Interviewer: What is the target, and where is the site?

Designer: It is a DUF192 domain-containing protein from a Candidatus Diapherotrites archaeon. The site is mostly loops, rich in aromatic and other nonpolar side chains.

Interviewer: The target sequence is: MPRLIQRIGEQFHLRQVKHARTFGQRFMGLMGVSPGSYDYALVFHLHTPGKINASIHMLFMRFPIDVLFLDARQQVVDAVESLPPWTLNYTPKKDAAYIVELPAGTIAKHHITLHTPIRWT

The starting nanobody is: QVQLQESGGGLVQAGGSLRLSCAASGRTFSINAMGWFRKAPGKEREFVAAIRWKSGNIYYADSVKGRFAFSRDNAKNTVYLQMNSLKPEDTAVYYCVALEFDEFSMFAGGIKDYWGQGTQVTVSS

This is the structural model for those sequences.
């Protein structure tokens, strides 16, 4: 059966979707943000898709976030609810081409599951 | 090239207190953060408390806020964890960690971490 296509900005009622296409681009977007003002998705575009090179840490964060790992077809291959601050390393369960950072609770609210296609416009 | 020396663990009754110490030696000038993690049997290693060295900002896990107090002595390259109002669920091996990482990257591949041997904290009911 086909899976429902979910658009990040439209599906999640978020203020906006922001993009980062390099390691340094837009990484500072969450560091100065209070939990109450974080209402957008941040999409990282990995130049080298993979599993280890898609591993992330939470050393800069002061609040938990939800994280989606997507393959090159923009389908969810791993999802993490409420990844805590000071997580030293989280490696996705499968190779990823995109990492989507979301406000905590977004995955549960929208019932996002493995293999769900995620689209942004 | 960073060595961590931990002390202060032990057995204590619930409601009691312990103070952990961790002294860093070696090439410490590149260390961006120091802190404490703990590992209890059957559980994943979890964050307890840490400091970002340059800013002095201190971070606590929600489970220990208000009960544990993190401090440091810059002259001795030493951090402390004062653990008050201890509960049986605080029983774990506590590890000191020192971290070297690129403060402008979210990607874990560049983190260099140094760990102490761990010190057992056992809280009896």
């Amino acid at each position: 059966m086909p899976r429902l296509i979910q658009r990040i900005g439209e599906q999640f009622h978020l203020r906006q979707v922001k993009h980062a296409r390099t390691f340094g681009q837009r990484f500072m977007g969450l560091m100065g943000v209070s939990p109450g003002s974080y209402d957008y998705a941040l999409v990282f575009h990995l130049h080298t898709p993979g599993k280890i090179n898609a591993s992330i840490h939470m050393l800069f964060m002061r609040f938990p976030i939800d994280v989606l790992f997507l393959d090159a077809r923009q389908q969810v291959v791993d999802a993490v609810e409420s990844l805590p601050p000071w997580t030293l390393n989280y490696t996705p369960k499968k190779d990823a081409a995109y990492i989507v950072e979301l406000p905590a609770g977004t995955i549960a609210k929208h019932h996002i599951t493995l293999h769900t296609p995620i689209r942004w416009t | 090239q960073v060595q961590l020396q931990e002390s202060g663990g032990g057995l204590v009754q619930a409601g009691g207190s312990l103070r952990l110490s961790c002294a860093a030696s070696g090439r410490t000038f590149s260390i961006n953060a120091m802190g404490w993690f703990r590992k209890a049997p059957g559980k994943e290693r979890e964050f307890v408390a840490a400091i970002r060295w340059k800013s002095g900002n201190i971070y606590y896990a929600d489970s220990v806020k208000g009960r544990f107090a993190f401090s440091r002595d810059n002259a001795k390259n030493t951090v402390y964890l004062q653990m008050n109002s201890l509960k049986p669920e605080d029983t774990a091996v506590y590890y000191c960690v020192a971290l070297e990482f690129d403060e402008f990257s979210m990607f874990a591949g560049g983190i260099k971490d140094y760990w102490g041997q761990g010190t057992q904290v056992t809280v009896s009911s």

Numbering runs sequentially along each chain, without an antibody scheme. How should we read the outcomes?

Designer: The structures are computed, so every effect on binding is a prediction, not a measurement. Each candidate is compared with its parent, the best nanobody so far.

Interviewer: What happens with Tyr59Lys and Phe107Leu together?

Designer: That candidate ranks far lower. In the parent, CDR2's Tyr59 rests against target Arg62 and Trp86, and CDR3's Phe107 against target Phe23, Leu46 and Ile56. Both rings go and no reliable pose emerges, so neither change can be singled out.

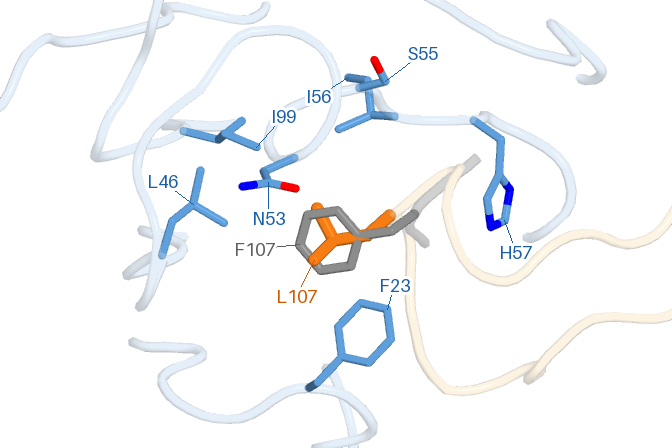
Phe107Leu near target Phe23, Leu46 and Ile56, with the old side chain gray, the new one orange and target residues blue. Each close-up shows one of several predicted models, with close polar atoms joined by dashes; only those that persist from model to model count as bonds in the text.

Interviewer: And Ser105Ala, in CDR3?

Designer: The modelled interaction gets weaker. The backbone hydrogen bond to target His57 survives, but binder Glu103 loses target Phe60. Serine's hydroxyl may help shape the loop.

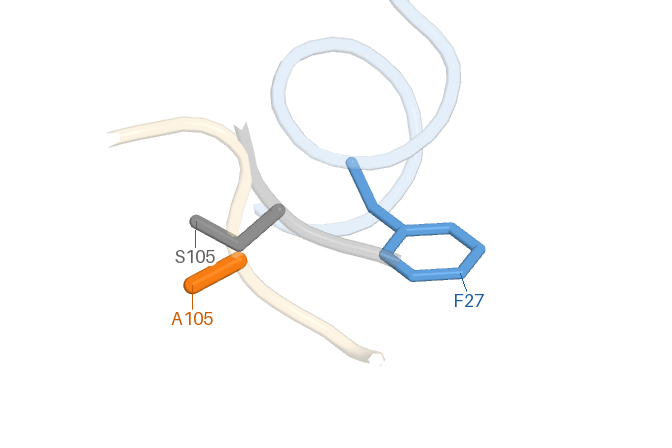
Ser105Ala beside target Phe27.

Interviewer: How about Ala50Phe, in CDR2?

Designer: It ranks about level. Either side chain meets target Trp86. Binder Phe107 gains target Ala54 while binder Phe104 loses target Phe27. The ring seems to fit without adding anything, so alanine stays.

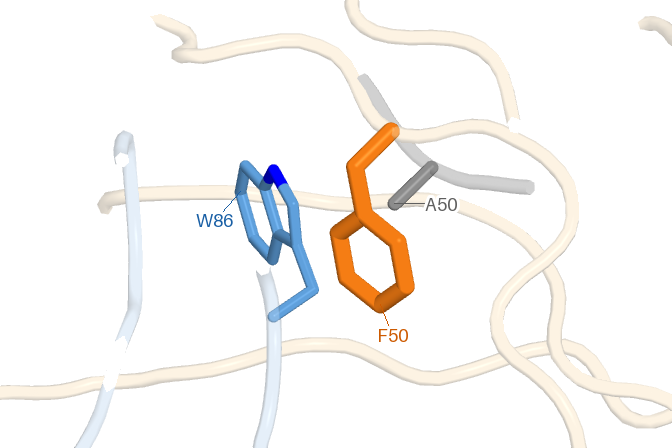
Ala50Phe beside target Trp86.

Interviewer: What about Tyr59Met with Ser105Gly?

Designer: The pair is computed to be highly unfavorable. The parent's ring against target Arg62 and Trp86 is gone, and glycine may loosen the backbone that bonds to target His57. Without a dependable pose, those explanations remain guesses.

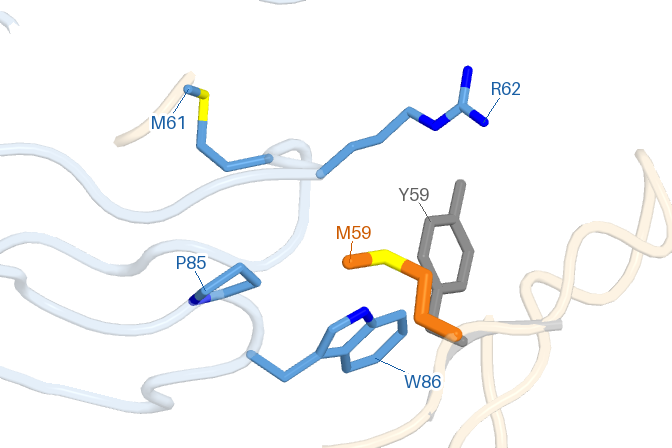
Tyr59Met, laid onto the parent's pose, near target Arg62 and Trp86.

Interviewer: And Glu100Val with Phe104Tyr, both in CDR3?

Designer: This candidate ranks much worse. The parent's Glu100 has no steady partner, while its Phe104 touches target Phe27. The new pose is too uncertain to explain the drop.

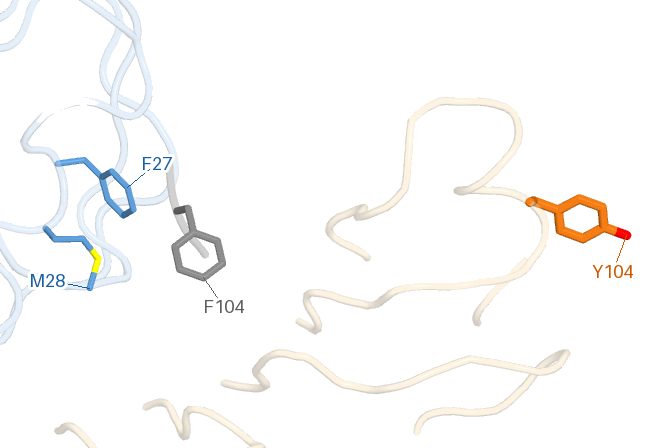
Phe104Tyr, laid onto the parent's pose, near target Phe27 and Met28.

Interviewer: What does Asp113Arg do?

Designer: It is predicted to boost binding. This CDR3 aspartate has no steady target contact, whereas arginine lies against target Leu88 and hydrogen-bonds to its backbone. Its long reach and hydrogen-bond donors probably account for the gain, even though binder Phe104 loses target Phe27. This becomes the parent.

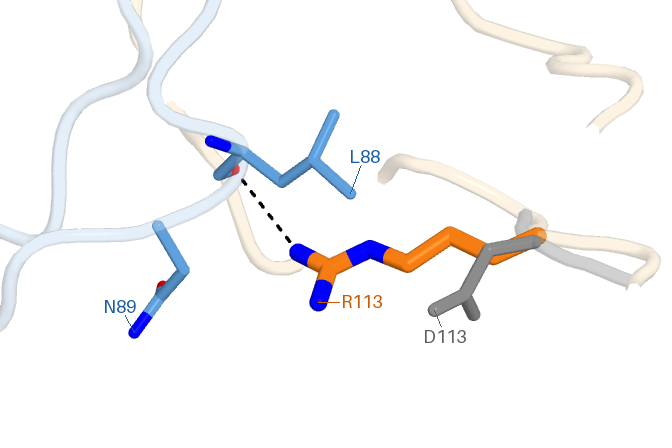
Asp113Arg beside target Leu88 and Asn89.

Interviewer: How does Phe107Pro fare?

Designer: The modelled interaction gets much weaker. In this parent, phenylalanine sits against target Leu46, Asn53 and Ala54; proline merely grazes target Asn53, Ala54 and Ser55. Binder Glu103, Ser105 and Met106 also lose contacts, suggesting that proline's constrained backbone distorts the loop.

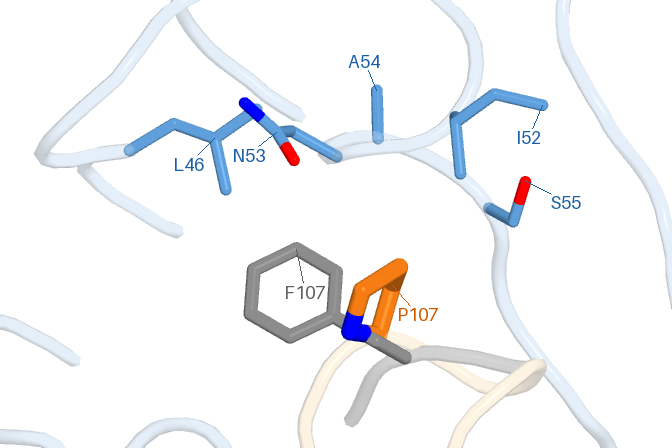
Phe107Pro near target Leu46, Asn53, Ala54 and Ser55.

Interviewer: And Ser105Ala, with Arg113 in place?

Designer: It ranks far lower. Alanine keeps the bond to target His57 and picks up target Phe27, but binder Glu103 loses target Phe60 and binder Met106 loses target Ile99. The cost seems to fall on the neighbors.

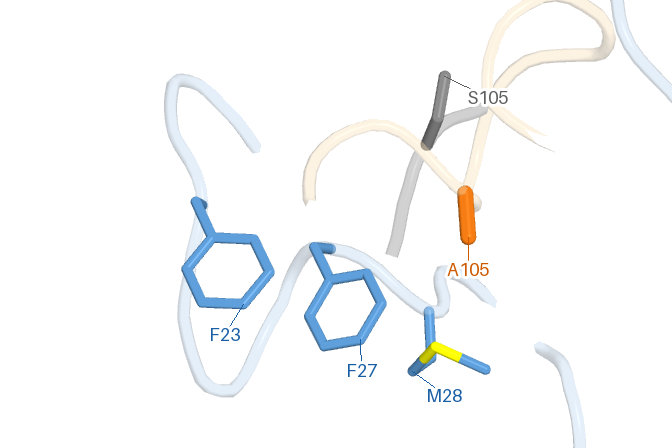
Ser105Ala near target Phe23, Phe27 and Met28.

Interviewer: What about Trp53Ser with Phe104Tyr?

Designer: Together they rank higher and give the new parent. Position 53, in CDR2, has no steady partner before or after. At 104, phenylalanine brushes target Phe23 and Gly24, and tyrosine brushes target Gly24, Gln25 and Arg26. Binder Ile58 gains a backbone hydrogen bond to target Arg62, which may help, but neither change can take the credit alone.

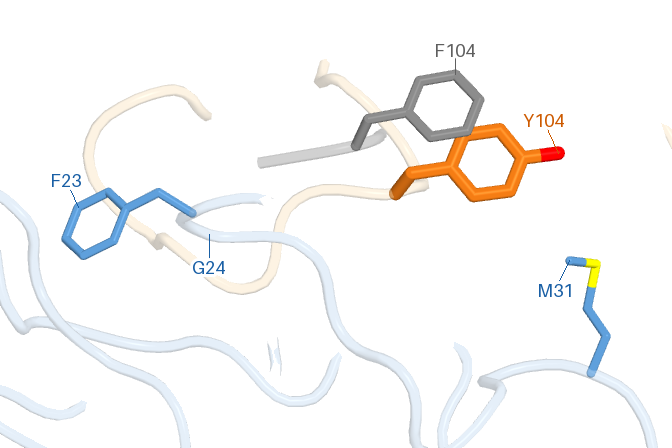
Phe104Tyr near target Phe23, Gly24 and Met31.

Interviewer: And Met106Gly with Gly109Ser, in CDR3?

Designer: They are predicted to diminish binding. Methionine nestles among target Gly24, Arg26, Phe44, Ile56 and Ile99, and its backbone bonds to that of target His57. Glycine only skims target Phe23. At 109, previously without a steady partner, serine just reaches target Ile52. Losing methionine's packing is the likelier cause.

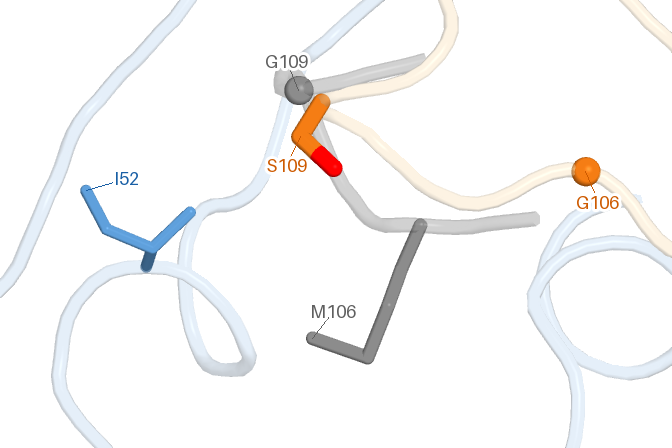
Met106Gly and Gly109Ser near target Ile52, with the parent laid onto the new pose.

Interviewer: What comes of Arg52Leu with Phe101Trp?

Designer: That candidate ranks far worse. CDR2's position 52 trades target Phe60 for Trp86, while CDR3's tryptophan meets target Leu59 and Phe60, as phenylalanine does. Binder Tyr59 gains a hydrogen bond to target Arg62, but binder Ile58 loses its own, and binder Ala33 and Tyr59 lose target Phe60. Disrupted packing around that ring may be responsible, through either change.

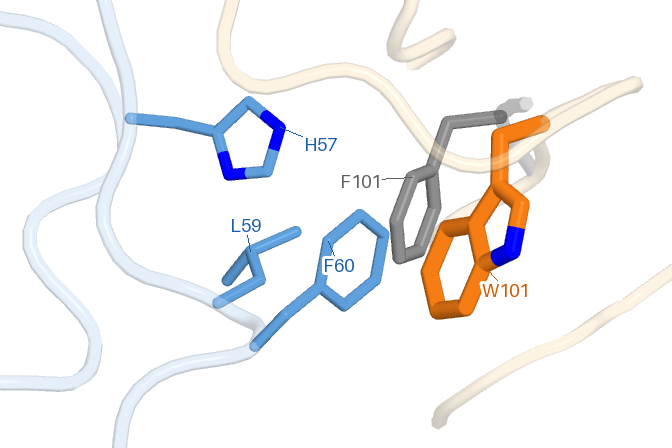
Phe101Trp near target His57, Leu59 and Phe60.

Interviewer: And Met106Gly alone?

Designer: It is computed to be strongly unfavorable. Methionine's packing and its backbone bond give way to glancing contact with target Phe23 and Gly24. Binder Ser105 also loses target His57, and binder Phe107 loses target Leu46. The side chain apparently anchors this stretch of CDR3.

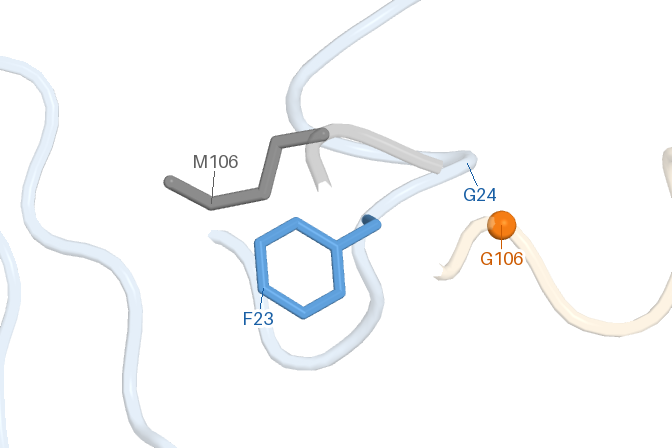
Met106Gly near target Phe23 and Gly24, with the parent laid onto the new pose.

Interviewer: How does Ser105Ala do in this parent?

Designer: The modelled interaction weakens sharply. The bond to target His57 persists, yet binder Met106 loses target Arg26 and binder Phe107 loses target Ala54. That fits a role for serine in positioning the loop, though these shifts hardly explain so large a drop.

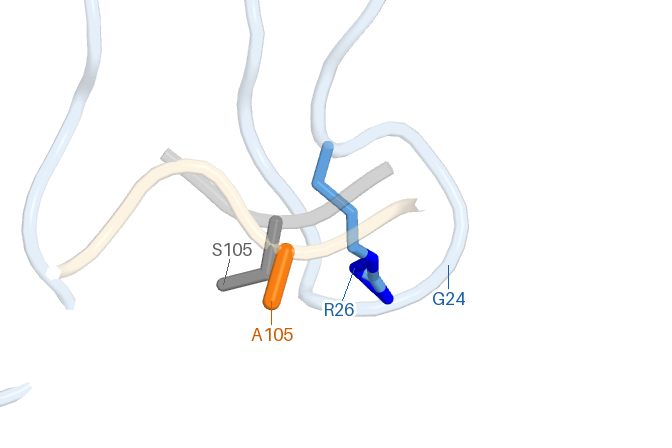
Ser105Ala near target Gly24 and Arg26.

Interviewer: What about Met106Val?

Designer: Predicted binding is essentially unchanged. Valine gives up target Gly24 and Ile99 but retains target Arg26, Phe44, Ile56 and the backbone bond to His57. A shorter nonpolar side chain seems sufficient. The parent keeps methionine.

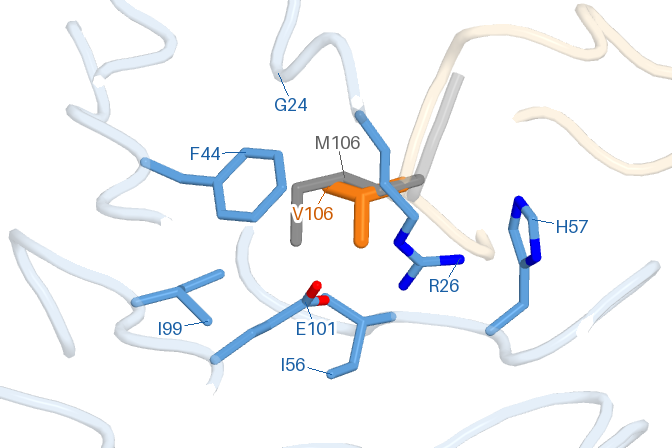
Met106Val near target Arg26, Phe44, Ile56 and His57.

Interviewer: And Phe107Pro in this background?

Designer: It ranks much lower. Phenylalanine's contacts with target Gly24, Leu46 and Ala54 are exchanged for target Phe23. Binder Ser105 loses its bond to target His57, and binder Glu103 moves from target Phe60 to Phe27, again suggesting a distorted loop.

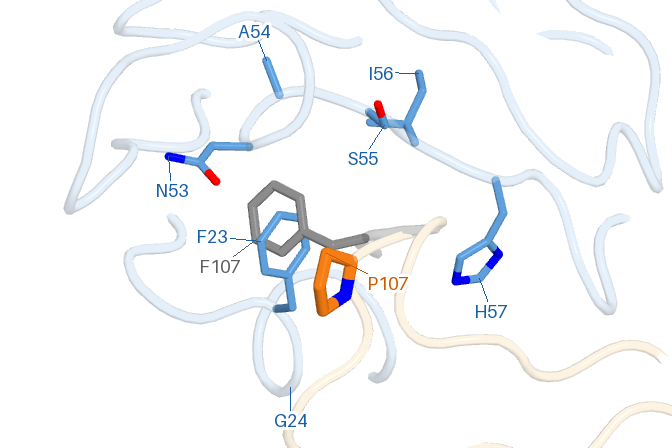
Phe107Pro near target Phe23, Gly24 and Ala54.

Interviewer: What about Ser105Ala with Gly109Ser?

Designer: The pair ranks worse. Alanine keeps the bond to target His57, the new serine grazes target Ile52, and binder Leu99 loses target Leu88. As with Met106Gly, the drop is smaller when Gly109Ser is included, so it may compensate partly, but it never appears alone.

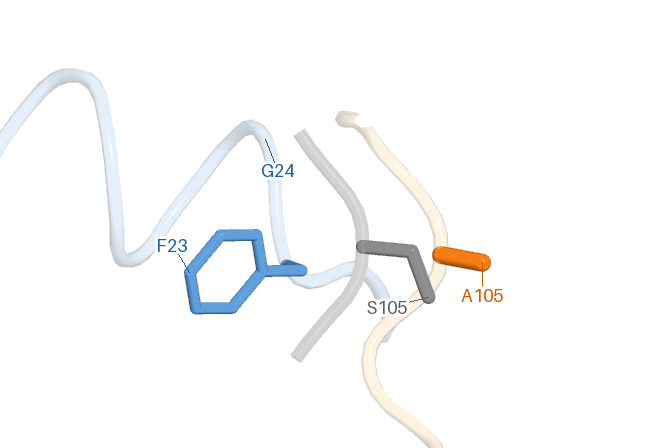
Ser105Ala near target Phe23 and Gly24.

Interviewer: And Tyr59Gln?

Designer: It is predicted to diminish binding. Tyrosine spans target Phe60, Arg62 and Trp86. Glutamine still touches target Trp86 and hydrogen-bonds to it and to the target's Met61 backbone, but loses the other partners, and binder Ile58 loses its bond to target Arg62. The new bonds apparently cannot replace a broad aromatic face.

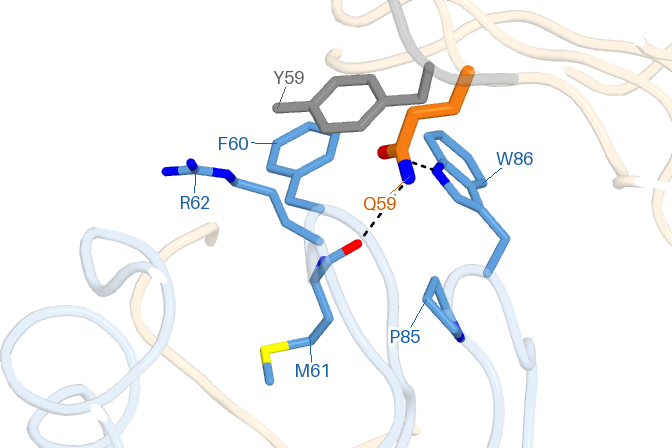
Tyr59Gln near target Phe60, Met61, Arg62 and Trp86.

Interviewer: Which design comes out best overall?

Designer: The one carrying Trp53Ser, Phe104Tyr and Asp113Arg. It ranks far higher than the start, with moderate confidence in its predicted interface.

Its sequence is: QVQLQESGGGLVQAGGSLRLSCAASGRTFSINAMGWFRKAPGKEREFVAAIRSKSGNIYYADSVKGRFAFSRDNAKNTVYLQMNSLKPEDTAVYYCVALEFDEYSMFAGGIKRYWGQGTQVTVSS

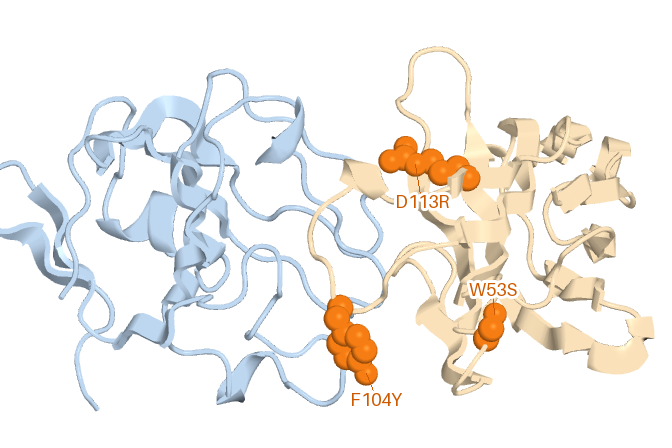
The final complex, with the target pale blue, the binder pale orange and side chains that differ from the start as orange spheres.

Interviewer: So what does this target want from a binder?

Designer: The predictions favor a CDR3 whose backbone bonds to target Ser55 and His57, with serine at 105, methionine or valine at 106 against target Phe44 and Ile56, and phenylalanine at 107 against target Leu46. They also favor tyrosine at 59 across target Phe60, Arg62 and Trp86, and arginine at 113 reaching the target's Leu88 backbone. Binder Arg52 and Phe101 flank target Phe60, and framework Phe37, Phe47 and Trp115 cover target Trp86 and Leu88, though none is changed alone.

Extra bulk at 50 brings no predicted gain. The predictions disfavor alanine at 105, glycine at 106, proline at 107 and giving up the ring at 59.